A helical minibinder against a bacterial methylated-DNA--protein-cysteine methyltransferase

The starting design is a 64-residue minibinder that lays two helices against a helix and the neighbouring loops of its target, a bacterial methylated-DNA--protein-cysteine methyltransferase. However plausible, all structures and binding effects described here are computed, not measured.

Target sequence: MNATFTDCYTSPLGLVQVSASCDAITAVTFVDHPPSKVNANALTTLAIDQLSEYFTGHRHAFTLPLEAAGTPFQKQVWQALLSIEYGSLASYSDIATEIGNPKAVRAVGAANGKNPIAIVVPCHRVIGKNGTLTGYAGGIDKKQQLLALEQRRT

Starting binder sequence: QPSAARRRRFRRKRRDYMRAIRKLLREIRRVRQSGGNRREFRRLVRQLIPLIAFFIQVVRRYLQ

The two are predicted to dock like this:
Amino acid sequence: MNATFTDCYTSPLGLVQVSASCDAITAVTFVDHPPSKVNANALTTLAIDQLSEYFTGHRHAFTLPLEAAGTPFQKQVWQALLSIEYGSLASYSDIATEIGNPKAVRAVGAANGKNPIAIVVPCHRVIGKNGTLTGYAGGIDKKQQLLALEQRRT
Amino acid sequence: QPSAARRRRFRRKRRDYMRAIRKLLREIRRVRQSGGNRREFRRLVRQLIPLIAFFIQVVRRYLQ
Repeated sequence: MNATFTDCYTSPLGLVQVSASCDAITAVTFVDHPPSKVNANALTTLAIDQLSEYFTGHRHAFTLPLEAAGTPFQKQVWQALLSIEYGSLASYSDIATEIGNPKAVRAVGAANGKNPIAIVVPCHRVIGKNGTLTGYAGGIDKKQQLLALEQRRT
Repeated sequence: QPSAARRRRFRRKRRDYMRAIRKLLREIRRVRQSGGNRREFRRLVRQLIPLIAFFIQVVRRYLQ
């Protein structure tokens, strides 16, 4: 029986819940309320440390072991997202081309919106034609805020 | 021959995991020095094992 570990991090953009198995991060989610029970492990602690560094501008790439539940197509999409660097953007058609299915743009958008590991798998870095913000798991407000954070000019 | 990008990704992973492992080892030492709860010691050691195992896989993939 695989244990599930959970912890929460208060980010500048709101409360972030982190879930892990013994071996990998399985979810990072913006939530309205903390979990009723915190049950941390080394991986949730590592993830929260890295998220803290990201929100303070000191980390641009994550090194966490990841395992997201999903269909093979969804996992292809989420894996492709990992190639989008901090502060860079990609279109849904860029991702469709990268996974070898250039006609699947709408399906890529749907998979992007179902990403269970927000921020670390950078679904916020994928935008529609003319900068349209669609298909984000944490809602459009969070997507805009994350993009603004990565584009700071100070 | 690994690319510059591949070397950078490896060095980031090495730094992060060595830091995480050292942090956990310090916590294990602290528990031992405070008269050591056997349950807490086992809990911390169980968390150390997957960190080491994952980093070993990272090293093996880098050396391929």

On the binder's first helix, R12, K13, D16 and Y17 gather around target T63, while D16, R19 and K23 form salt bridges with target R59, E53 and D49, respectively. On the second helix, Q47 and L51 meet target A42, and F54 rests on target P65. This design is the first reference, and a variant replaces the reference only by improving on it. Mutations always refer to the binder.

The first variant combines A20L, K23R and F54L, where A20 grazes target L46, K23 pairs with target D49 and F54 covers target P65. Predicted affinity is diminished versus the reference. No reliable pose emerges, so contacts cannot explain the loss.

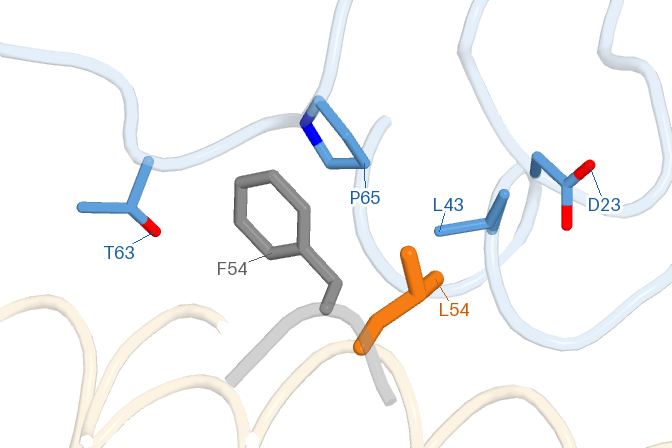
F54L beside target D23, L43, T63 and P65, with the old side chain gray, the new one orange and target residues blue. Only one of the repeated predictions is pictured each time, with dashes for its possible hydrogen bonds; the discussion ignores those that don't recur across predictions.

R12I, Q47W and F54I replace residues lying against target A61 and T63, N41 and A42, and P65, respectively. After these mutations, predicted affinity is far lower. The pose is uncertain, though tryptophan may be unable to reproduce the hydrogen bond from Q47 to the target A42 backbone.

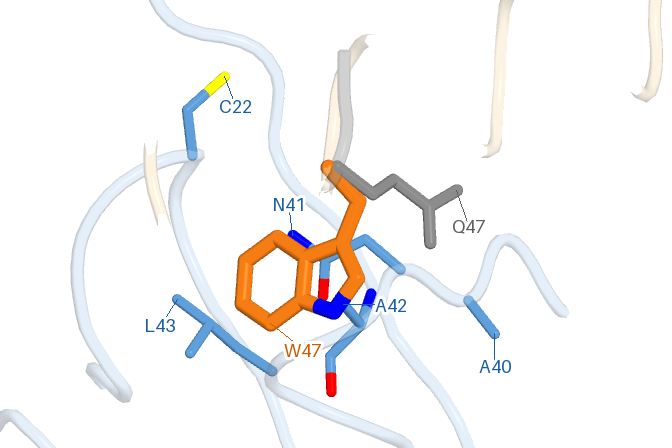
Q47W overlaid on the earlier pose, near target N41 and A42.

D16T, Y17F and Q47I each alter a hydrogen-bonding residue: D16 and Y17 bond to target T63, and Q47 to target A42. What happens to modelled binding is that it drops sharply. There is no dependable pose, but the combined loss of polar groups is a plausible cause.

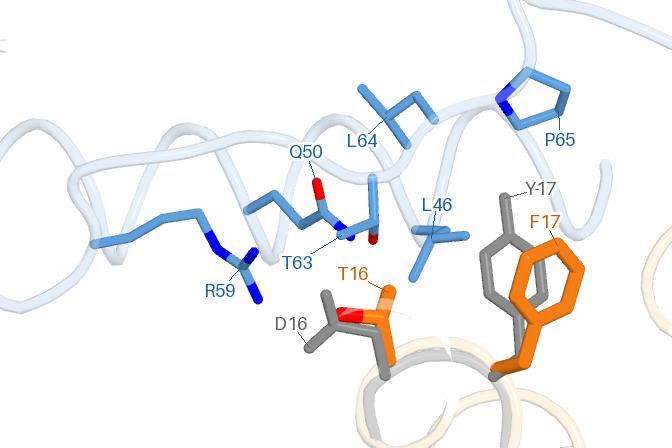
D16T and Y17F overlaid on the earlier pose, near target L46, R59 and T63.

R12L, K23R and Q47M change side chains that meet target A61 and T63, D49, and N41 and A42. Placed in the reference, they leave predicted binding about where it was and are not kept. L12 still touches target T63, R23 preserves the salt bridge, and M47 keeps the packing without the hydrogen bond, which suggests that bond is dispensable here.

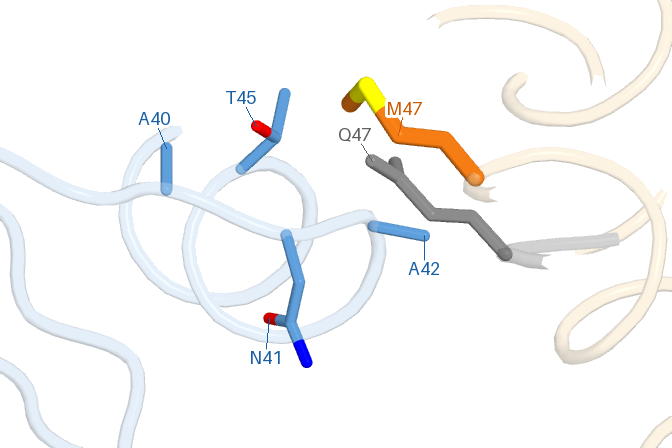
Q47M beside target A40, N41, A42 and T45.

R14K, at a position with no lasting contact, accompanies Q47M and F54L, at positions facing target A42 and P65. The result is likely a far poorer binder than the reference. With no trustworthy pose, the cause remains open.

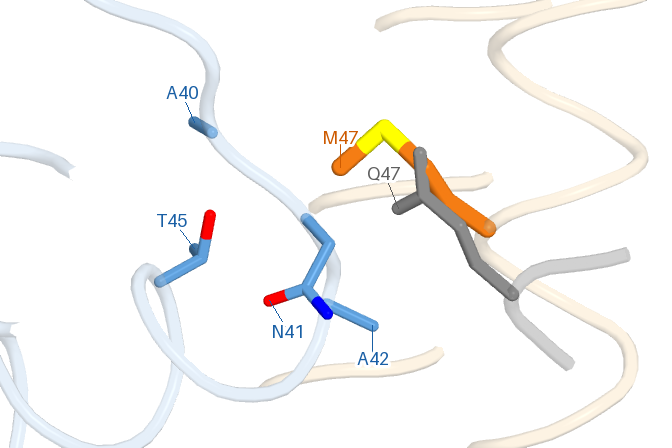
Q47M with target N41, A42 and their neighbours.

K13V, D16T and Q47W alter the packing of K13 and D16 on target T63, the salt bridge to target R59 and the bond to target A42. Computed affinity is greatly diminished, and the binder cannot be placed with confidence. D16T and Q47W have each appeared in an earlier loss, but neither is isolated.

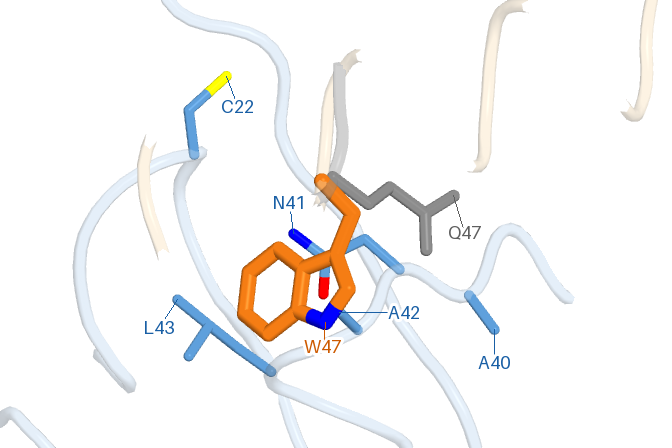
Q47W superimposed on the earlier pose, with target C22, N41, A42 and L43.

K13H, Y17M and F54L replace residues that together cover target L46, T63 and P65. After these mutations, expected affinity is much lower. The pose is too uncertain to show why.

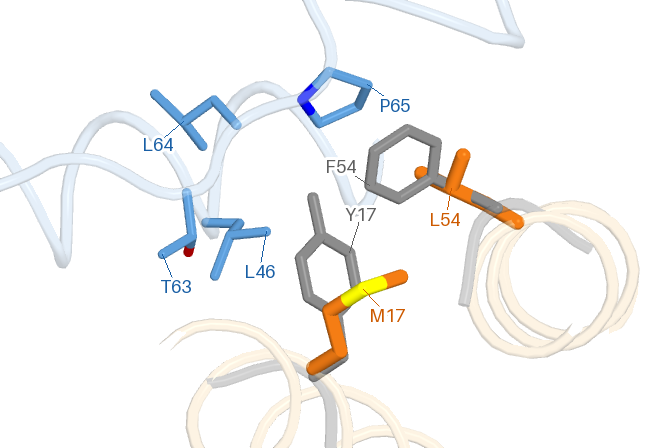
Y17M and F54L overlaid on the earlier pose, near target L46, T63 and P65.

F54L alone exchanges the ring on target P65 for a smaller, branched side chain. What happens to predicted binding is that it rises greatly, and this variant becomes the reference. L54 reaches target D23 and L43 as well as P65, although binder Y17 loses its hold on target L46 and T63. Leucine probably fits this patch better, so the earlier losses involving F54L seem to depend on its companion mutations.

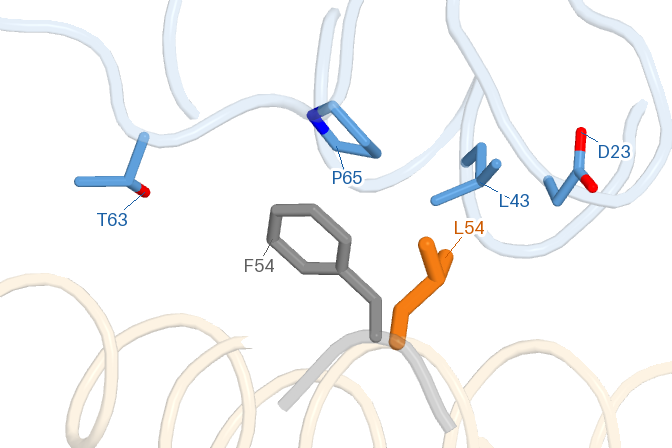
F54L among target D23, L43, T63 and P65.

R12K, A20I and Q47S modify residues now touching target T63, L46, and N41 and A42. Placed in the reference, they shift modelled binding very unfavorably. No clear pose results; crowding by isoleucine and the short reach of serine are both possible causes.

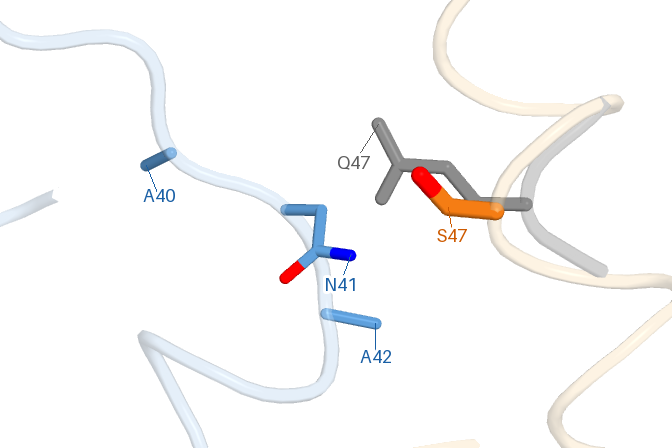
Q47S overlaid on the earlier pose, near target A40, N41 and A42.

R12L, K23R and P50Q come next, where R12 lies on target T63, K23 meets target T45 and D49, and P50 only brushes target C22. This is likely a better binder by prediction, and it becomes the reference. Binder Q50 hydrogen-bonds to the backbone of target C22 and A42 and lies against N41 and A42. R23 keeps the salt bridge and L12 makes little contact, while Q47 loses its backbone bond and L54 leaves target P65. Since R12L and K23R earlier belonged to a neutral variant, the new amide, which can bond as proline's ring cannot, is a plausible but unproven source of the gain.

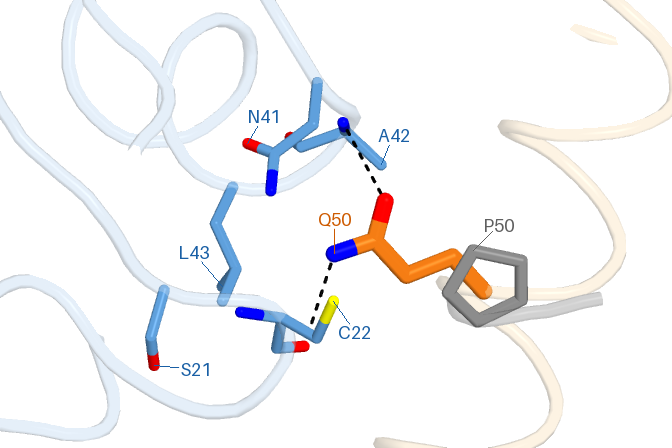
P50Q near target C22, N41 and A42, with the old binder overlaid on the new pose.

R9Y, A53R and Q57R change positions that have no consistent contact with the target. Predicted affinity is improved over the reference, and all three are carried forward. Y9 bonds to the backbone of target F62 and leans on T63, R57 bonds to the backbone of target D23, and R53 remains unengaged. Binder L12 also settles onto target T63. The interface probably benefits from extension along both helices, though the contributions cannot be separated.

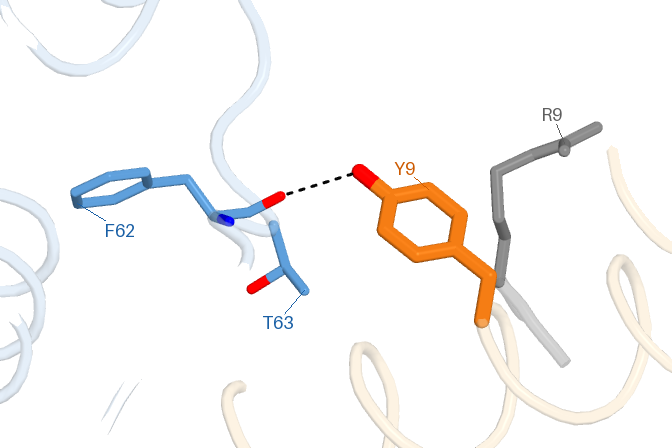
R9Y beside target F62 and T63.

A20L enlarges a side chain that just reaches target L46. After this mutation, computed affinity is about the same, so the reference stands. L20 packs against target T45 and L46, and binder R57 pairs with target D23, but binder D16 loses its packing on target T63 and nears the like charge of target E53. These effects may cancel.

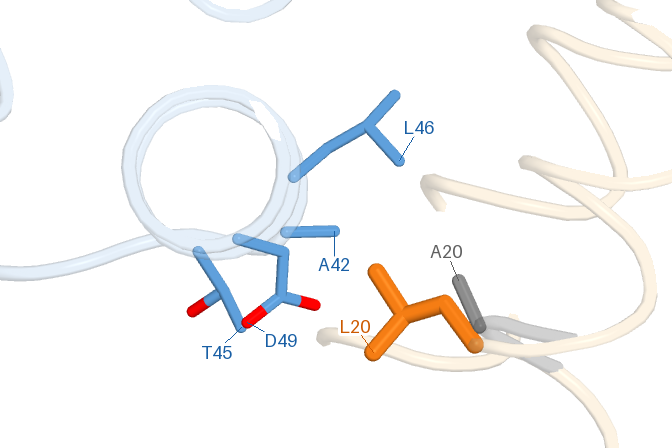
A20L beside target A42, T45, L46 and D49.

D16L removes a carboxylate that bonds to target Q50 and T63 and pairs with target R59. What happens to predicted binding is that it goes down. The binder adopts a different pose, with L16 against target P65, L66 and E67, which suggests that the aspartate's polar network holds the first helix in register.

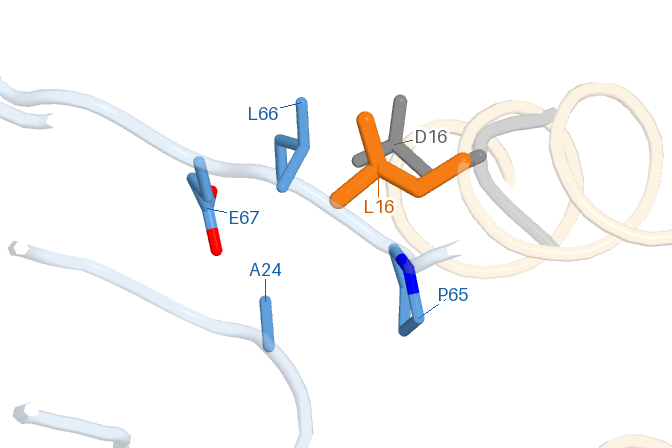
D16L near target P65, L66 and E67, with the old binder overlaid on the new pose.

L51I moves the branch point of a side chain resting on target A42. Placed in the reference, it leaves expected binding essentially where it was and is not adopted. I51 makes the same contact, so either shape appears adequate; a new salt bridge from binder R57 to target D23 brings no evident gain.

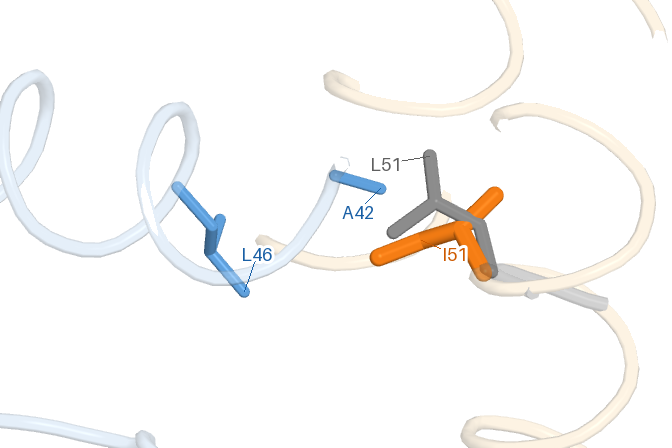
L51I beside target A42 and L46.

R15K, Y17E and Q47A alter an arginine near target R59, a tyrosine skimming target L46, T63 and P65, and a glutamine against target N41 and A42. The prediction is of a much poorer binder than the reference. K15 and E17 make no stable contact, A47 scarcely reaches target A42, and binder Y9 and R57 lose their backbone bonds. Charge near a largely nonpolar patch and reduced packing may both contribute.

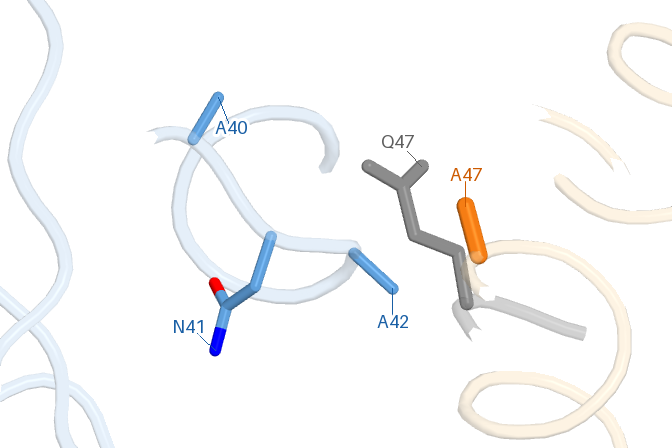
Q47A beside target A40, N41 and A42.

K13T, D16S and Q50H affect packing on target T63, the network around target R59, and the backbone bonds to target C22 and A42. Modelled affinity is greatly diminished versus the reference. In a shifted pose, T13 still meets target T63, but S16 keeps only the bond to target Q50, and H50 merely grazes target C22. Weakening polar anchors on both helices probably accounts for the loss.

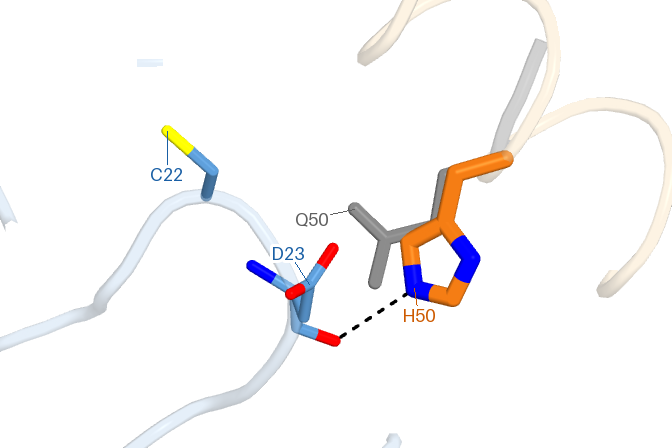
Q50H near target C22 and D23, with the old binder overlaid on the new pose.

D16K, L54I and R57Y change the partner of target R59, the leucine on target D23 and L43, and the arginine bonded to the target D23 backbone. After these mutations, predicted affinity is far lower. No credible pose is available, although repulsion between K16 and target R59 is a reasonable suspicion.

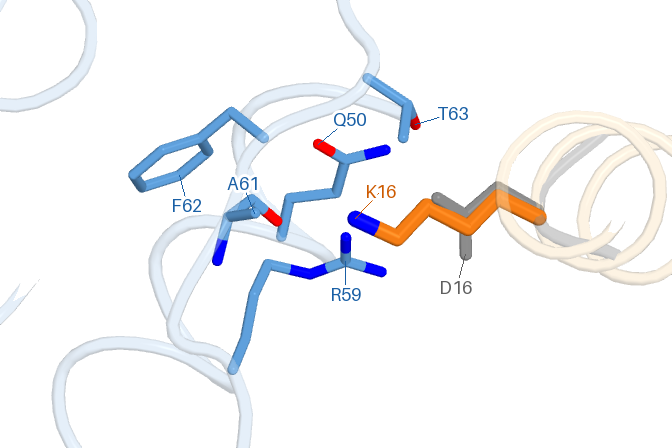
D16K overlaid on the earlier pose, near target Q50, R59 and T63.

The best design overall carries R9Y, R12L, K23R, P50Q, A53R, F54L and Q57R. It is predicted to bind far better than the starting design, with a confidently modelled interface.

Final binder sequence: QPSAARRRYFRLKRRDYMRAIRRLLREIRRVRQSGGNRREFRRLVRQLIQLIRLFIRVVRRYLQ

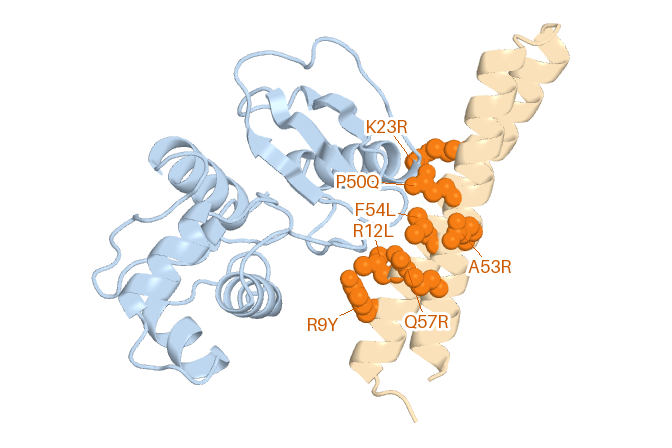
The final complex, with the target pale blue, the binder pale orange and side chains that differ from the start as orange spheres.

The predictions favor a binder that pairs polar anchors with compact hydrophobic packing. The clearest preferences, each tested alone, are aspartate at binder position 16, facing target Q50, R59 and T63, and leucine rather than phenylalanine at 54, beside target D23 and L43. Grouped mutations support glutamine at 50, tyrosine at 9 and arginine at 57, all of which bond to the target backbone. The favored design also keeps positive residues at 19 and 23 opposite target E53 and D49, a long side chain at 47 against target N41 and A42, and an aliphatic residue at 51. Leucine at 20 offers no predicted gain. The predictions argue against replacing binder D16 and, less certainly because other mutations were present, against replacing Y17 or putting a very small or very bulky residue at 47.